The starting design was a 64-residue, three-helix minibinder, modelled against a largely helical surface of a nucleotidyltransferase family protein from Mediterraneibacter glycyrrhizinilyticus. Every structure and binding verdict here came from computation, not from experiment.

Target sequence: MYRYNAAYKEINDVSLVRMKMAVEYIDRYDIIIIDLCYLMSDIKRKGAAMIVSGKNSPKVRKIYKERSEKAIEYARRQIEESPVAPYVSKLYLYGSCVREEQTYQSDVDLMLELKPTFDINRLRDEIILLKSRVNPGQLDMPEVDLKVVIGDEWKNEHTLYFENIKKEGRDIWQDK

Starting binder: QSPLETLKIMAENAPPGDVVAYAIDQIVYLLEKARETDDPEEARKYLQQARQIAKEFRRYLDSQ

Computed backbone of the complex, before any changes:
């Protein structure tokens, strides 16, 4: 609880700085900006309140699911439009999104399995670019964490990471 | 569904941390859109939407 409240205050302070920087660039809308600055001062004063995790209602579940589905669709489209697409064998969704337990702040967890024919020596930079492109920093979508493996030998690995994907991972490459 | 309607739903149904994160994200996004647009009427619409979110968020904070 104490560390959660401290981390929460740091996030709010960073967001306040970002807002003030954006507002200072827009000189012609002073009334609206003054209201926002006043409201952010109130948020800073009240941000020390303890925040307790709670269960999500069906209405909130729909909001979080639609938010993550937008990011999943965007990521799939970025992969389809990349030079990596001919080499895609599977695209696994795992983690909170596949379990339908995501919150507003949850990342989307993806693992891209490429065919063994993928030429890493020629196409390494395309993987680096793709990891960036699936996560464009849009505030209306969660962040996407894209991991990449070549071939299917990962299935022989017994790390917790790979075992979780074998247990719960869903291939979404062929979805629609 | 508008960001204002989403905020109202979350205020009644979501943990406070998610409500705060959503409200701040939407205000920042709308301010950035207003700064990026060249059309004054469109910029004004973004700023008015940000103001509406901020007013609803203040209402939420007052109720906490």
């Amino acid at each position: 609880m104490y560390r959660y409240n401290a981390a929460y205050k740091e996030i709010n302070d960073v967001s306040l700085v970002r807002m003030k920087m954006a507002v200072e660039y827009i000189d012609r809308y002073d009334i609206i900006i003054i209201d926002l600055c006043y409201l952010m001062s109130d948020i800073k004063r009240k941000g020390a309140a303890m925040i307790v995790s709670g269960k999500n209602s069906p209405k909130v579940r729909k909001i979080y699911k639609e938010r993550s589905e937008k990011a999943i669709e965007y990521a799939r489209r970025q992969i389809e439009e990349s030079p990596v697409a001919p080499y895609v064998s599977k695209l696994y969704l795992y983690g909170s999104c596949v379990r339908e337990e995501q919150t507003y702040q949850s990342d989307v967890d993806l693992m891209l399995e490429l065919k063994p024919t993928f030429d890493i020596n020629r196409l390494r930079d395309e993987i680096i670019l793709l990891k960036s492109r699936v996560n464009p920093g849009q505030l209306d979508m969660p962040e996407v964490d894209l991991k990449v493996v070549i071939g299917d030998e990962w299935k022989n690995e017994h790390t917790l990471y790979f075992e979780n994907i074998k247990k719960e991972g869903r291939d979404i490459w062929q979805d629609k | 569904q508008s960001p204002l309607e989403t905020l109202k739903i979350m205020a009644e149904n979501a943990p406070p941390g998610d409500v705060v994160a959503y409200a701040i994200d939407q205000i920042v996004y709308l301010l950035e859109k207003a700064r990026e647009t060249d059309d004054p009427e469109e910029a004004r619409k973004y700023l008015q939407q940000a103001r509406q979110i901020a007013k609803e968020f203040r209402r939420y904070l007052d109720s906490q």

The binder's first helix lay against target S57, K59, V60, I63 and Y64. Its second ran from target Y104 and Q105 along S15, M19 and V23. Its third covered target L39 and I43, with salt bridges to D35 and K46 on either side. Each candidate was made from the template, meaning the best design up to that point.

The first candidate combined D18G and R44Q and was predicted to be harmful. Binder D18 had hydrogen-bonded to target Y64 and Q105, whereas binder R44 only grazed target Y29. The variant could not be placed reliably, so it offered no new contacts to inspect. Glycine removes those hydrogen bonds and tends to loosen a helix, which made it the likelier culprit.

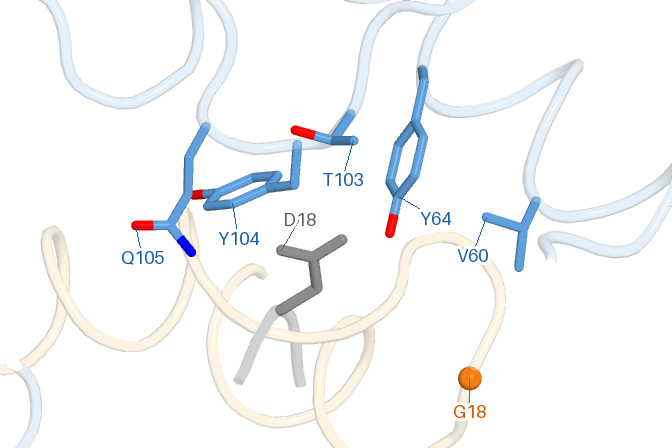
D18G, overlaid on the earlier pose near target Y64, Y104 and Q105, with the old side chain in gray, the new residue in orange and target residues in blue. Dashes in these pictures mark polar contacts in a single prediction; the text counts only contacts that most of the models share.

N13E with A54S was predicted to be helpful, and the pair entered the template. Binder E13 kept the hydrogen bond to target S57 and added a salt bridge to K59, a natural partner for a carboxylate. Binder S54 touched target L39 more lightly than alanine had. The pose also shifted, and binder R51 lost its bridge to target D35. The new charge pair was a plausible source of the gain, though this candidate did not isolate it.

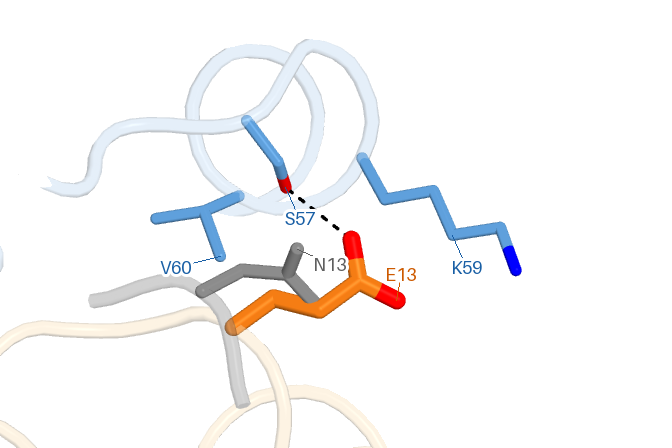
N13E beside target S57, K59 and V60.

Next came F57L and R58Q, predicted to be harmless but no improvement, so neither was kept. Binder L57 still met target L39 but no longer reached I43. Binder Q58 traded arginine's salt bridge with target D35 for a hydrogen bond to D42, while binder R51 took over the bridge. Gains and losses may simply have cancelled.

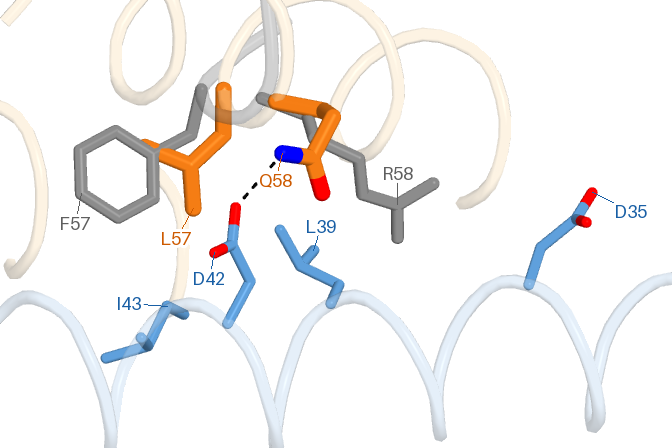
R58Q and F57L with target D35, L39, D42 and I43.

R58Q returned alongside V20I and I24V, a combination predicted to be helpful, and all three were carried forward. Again binder Q58 hydrogen-bonded to target D42 and binder R51 paired with target D35. Binder positions 20 and 24, previously resting on the hydrophobic patch of target M40, I43 and M50, now only brushed it, while binder Q64 gained contact with M50. These contacts did not clearly explain the improvement.

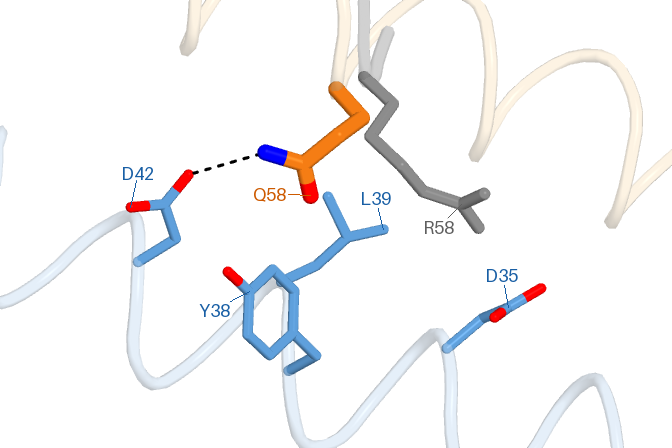
R58Q among target D35, Y38, L39 and D42.

On its own, Y29L was predicted to be harmless, and the template stayed as it was. The tyrosine had rested on target L139. The leucine met target D140 instead, and binder V28 picked up L139, which may have made up for the missing ring.

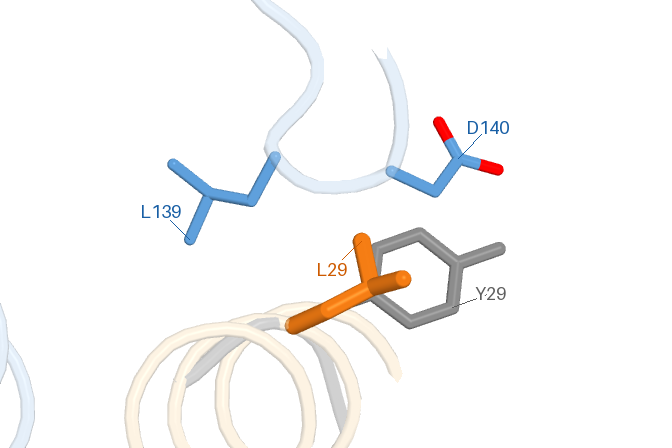
Y29L near target L139 and D140, with the old binder overlaid on the new pose.

The candidate carrying Q1M and G17Q was predicted to be helpful and became the template. Binder M1 settled against target I63, which glutamine had hardly reached. Binder Q17 lay against target Y8 and I11, where glycine had made no consistent contact. Either edit could have contributed by covering more hydrophobic surface, and replacing glycine may also have steadied the second helix.

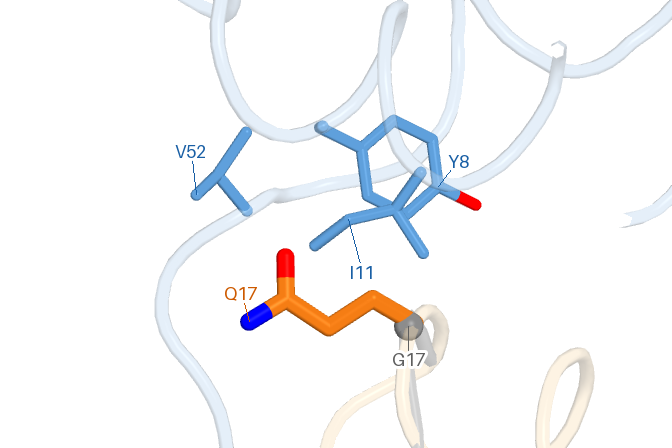
G17Q near target Y8, I11 and V52, with the old binder overlaid on the new pose.

Together, E13D, L31F and L61I were predicted to be harmful. Binder D13 held on to target S57 but lost the K59 salt bridge, probably because aspartate is one carbon shorter. Binder F31 kept target L36 but gave up A22 and I26. Binder I61 leaned on target I43, without the backbone hydrogen bond to K46. Each edit lost something, so the blame could not be assigned to one.

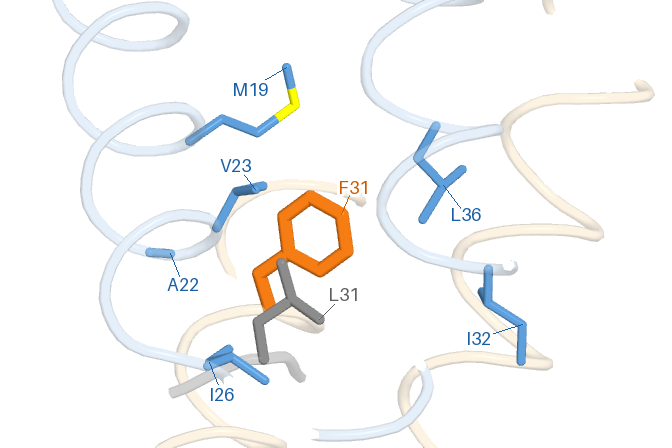
L31F among target A22, I26 and L36.

D18F plus Q64W was predicted to be very harmful. Binder F18 lay against target T103, Y104 and Q105 but could not supply aspartate's hydrogen bond to Y64, and binder M10 lost that tyrosine too. Binder W64 touched target M50, as glutamine had. The contacts therefore pointed toward position 18, where a bulky ring seemed a poor substitute for a small polar group.

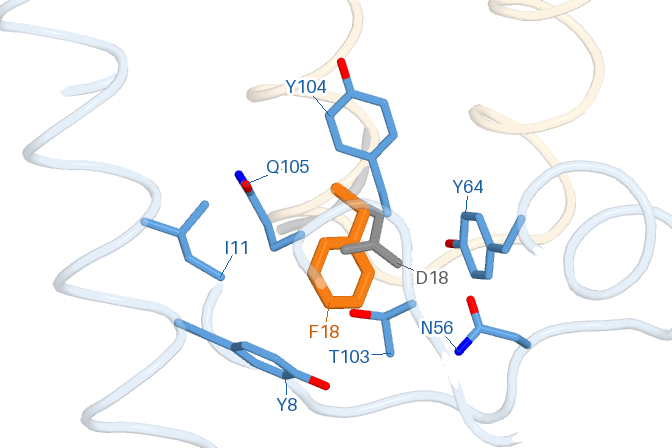
D18F with target Y64, T103, Y104 and Q105.

Pairing E13K with F57M was predicted to be strongly harmful, and no dependable pose emerged. In the template, binder E13 had engaged target S57 and K59, and binder F57 had covered target L39 and I43. A lysine facing K59 would turn attraction into repulsion, a reasonable explanation, although losing the aromatic ring may have added to it.

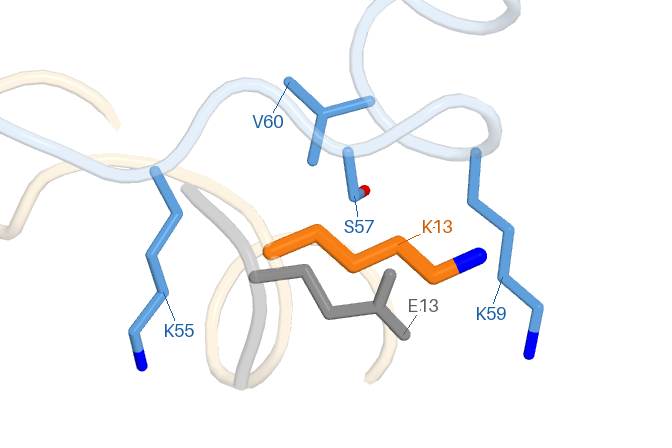
E13K, overlaid on the earlier pose beside target K55, S57 and K59.

Replacing two prolines, P15A and P16A, was predicted to be harmless, with no gain to carry forward. Binder position 15 exchanged contact with target G54 for a backbone hydrogen bond to N56. Position 16 went from resting on target Y8 and M50 to skimming M50, I51 and S53. Neither proline ring appeared essential beside this target loop.

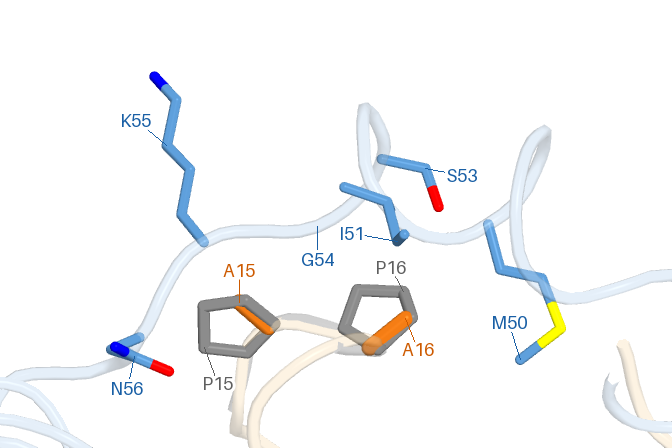
P15A and P16A near target M50, G54 and N56, with the old binder overlaid on the new pose.

A candidate with R35M and R51F was predicted to be harmful. Binder position 35 moved from target Y25 to A22. Binder F51 lay on target I31, I32 and D35, leaving a nonpolar ring against the carboxylate that arginine had paired with. Binder D25 also lost its bridge to target R18, though binder E32 gained one. The added hydrophobic contact apparently did not repay the loss of the arginines.

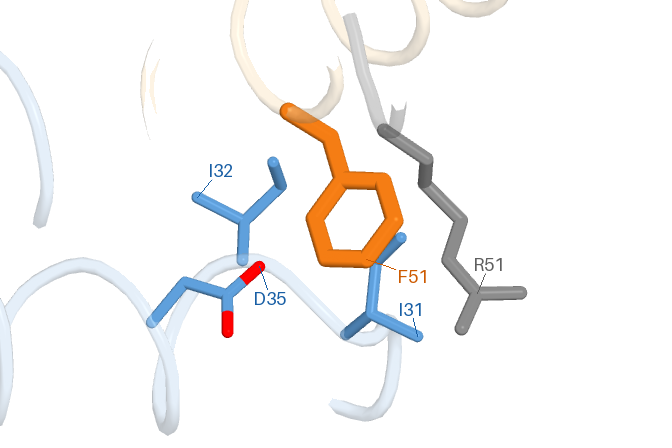
R51F against target I31, I32 and D35.

The single edit Q26A was predicted to be helpful and joined the template. Alanine touched target L139, as glutamine had, but binder P3 and Y22 now reached that leucine too, and binder M10 gained target Y104. In exchange, binder D25 lost target L139 and binder L31 lost target L36. The small, helix-friendly side chain probably let L139 nestle between the binder's first two helices.

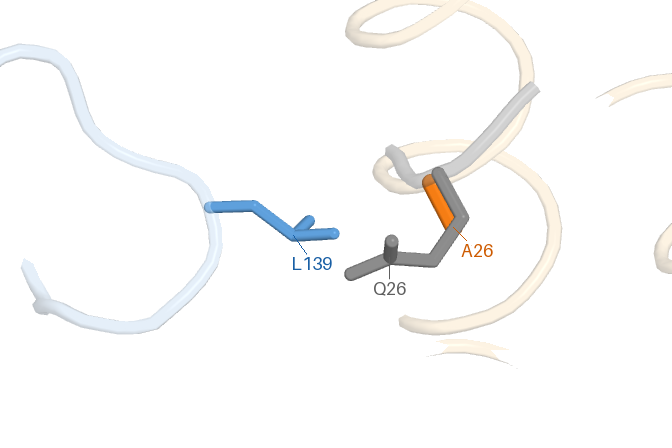
Q26A next to target L139.

E13F and Y22R were predicted to be very harmful as a pair. Binder F13 still touched target S57 and K59, but with neither a hydrogen bond nor a salt bridge. Binder R22 kept tyrosine's contacts with target Y104 and L139 and hydrogen-bonded to the L139 backbone, yet it brought a positive charge close to target R67. Binder Y29 also lost its hydrogen bond to target Q138. Both edits could have worsened the electrostatic match.

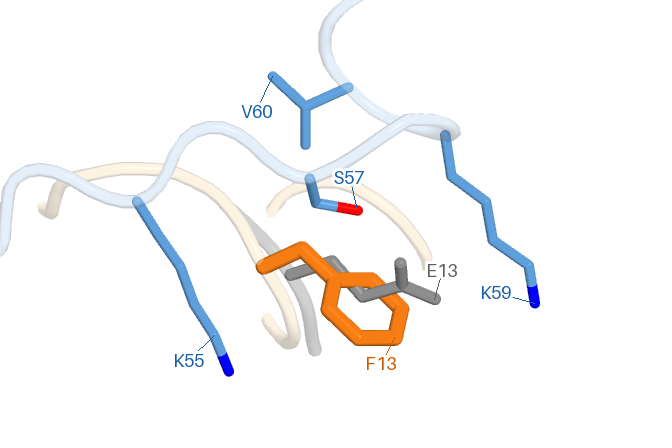
E13F beside target S57, K59 and V60.

The trio E32Q, D38S and S54A was predicted to be harmless and was not adopted. Binder positions 32 and 38 had no lasting target contact before or after, and position 54 only grazed target L36 and L39 either way. Since restoring alanine made little difference here, the earlier gain from N13E and A54S more likely came from the glutamate.

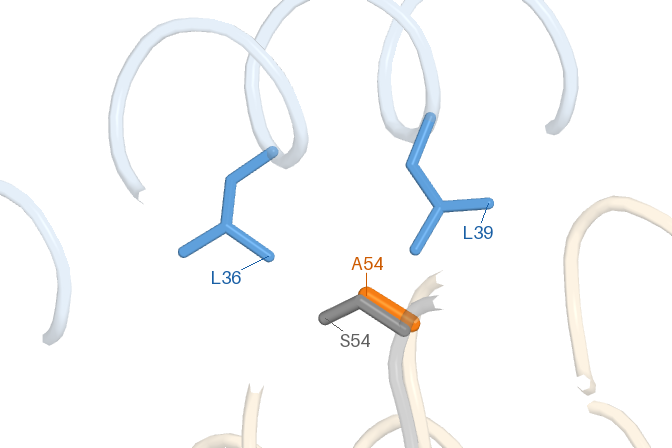
S54A near target L36 and L39.

Q58R, a reversion made alone, was predicted to be harmless, and the template kept its glutamine. Binder Q58 had touched target L39 and hydrogen-bonded to D42, whereas arginine formed a salt bridge with D42. Either long polar side chain seemed an adequate partner for that acid.

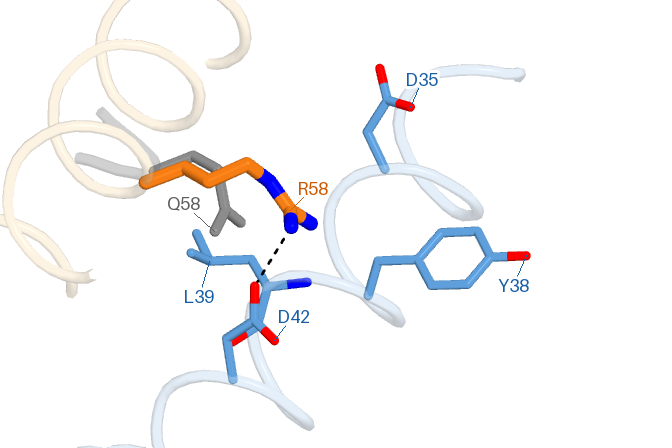
Q58R among target D35, Y38, L39 and D42.

Combining M10I, Y29T and L61E was predicted to be severely harmful. Binder M10 had lain on target Y64 and Y104, but isoleucine scarcely reached Y64. Binder T29 kept target L139 and lost the hydrogen bond to Q138. Binder E61 replaced a backbone hydrogen bond to target K46 with a salt bridge, while binder Q58 lost target L39 and D42. The new charge pair apparently could not offset losses spread over all three helices.

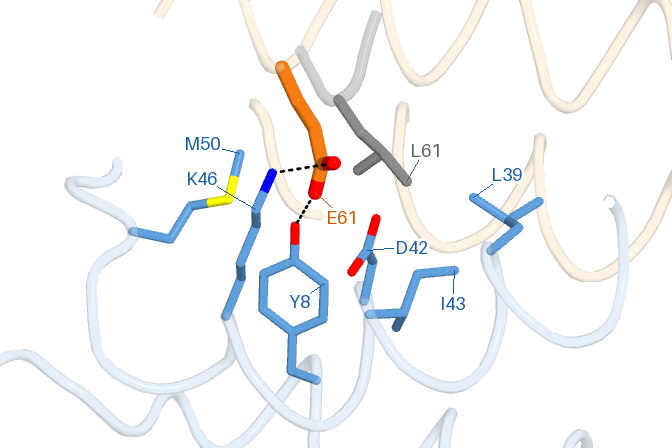
L61E with target D42, I43 and K46.

M10I with E13I was also predicted to be highly harmful. Binder I10 had no stable contact where methionine had met target Y64 and Y104. Binder I13 touched target K59 and V60 but lacked glutamate's bonds to S57 and K59. Binder I9 and A14 lost contacts as well, suggesting that the two beta-branched residues loosened the fit of the first helix.

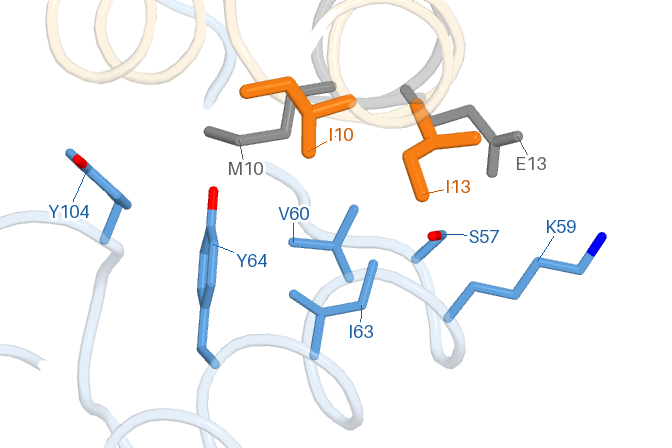
E13I and M10I with target S57, K59, V60, Y64 and Y104.

The best design overall was the template that emerged from Q26A, carrying Q1M, N13E, G17Q, V20I, I24V, Q26A, A54S and R58Q. Its interface was modelled with confidence and predicted to be far better than the starting one.

Final binder: MSPLETLKIMAEEAPPQDVIAYAVDAIVYLLEKARETDDPEEARKYLQQARQISKEFQRYLDSQ

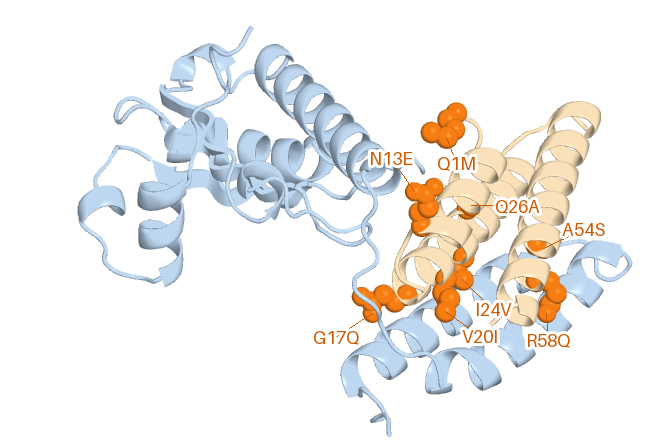
The whole final complex, with the target in pale blue, the binder in pale orange and side chains that differ from the start as orange spheres.

On the binder's first helix, the predictions favored glutamate at position 13, long enough to engage both target S57 and K59. Every candidate that replaced it fared worse, as did both that shortened the reach of binder M10 toward target Y64 and Y104, although all of these carried other edits.

On the second helix, they favored aspartate at 18 for its hydrogen bond to target Y64, and a small alanine at 26 beside target L139, the only gain traced to a single edit. Binder Q17, I20 and V24 arrived in helpful combinations. Binder D25 paired with target R18 and Y104, and binder V28 and L31 supplied aliphatic contact around target A22.

On the third helix, the favored designs held a hydrophobic residue at 57 over target L39. Around it, binder R51 faced target D35, glutamine or arginine at 58 faced target D42, and binder L61 and D62 met target K46. Binder positions 15, 16, 32, 38 and 54 tolerated the changes tried, as did 29 with leucine.

The predictions argued against positive charges beside target K59 or R67, and against trading the polar partners at binder positions 13, 18 and 51 for hydrophobic bulk.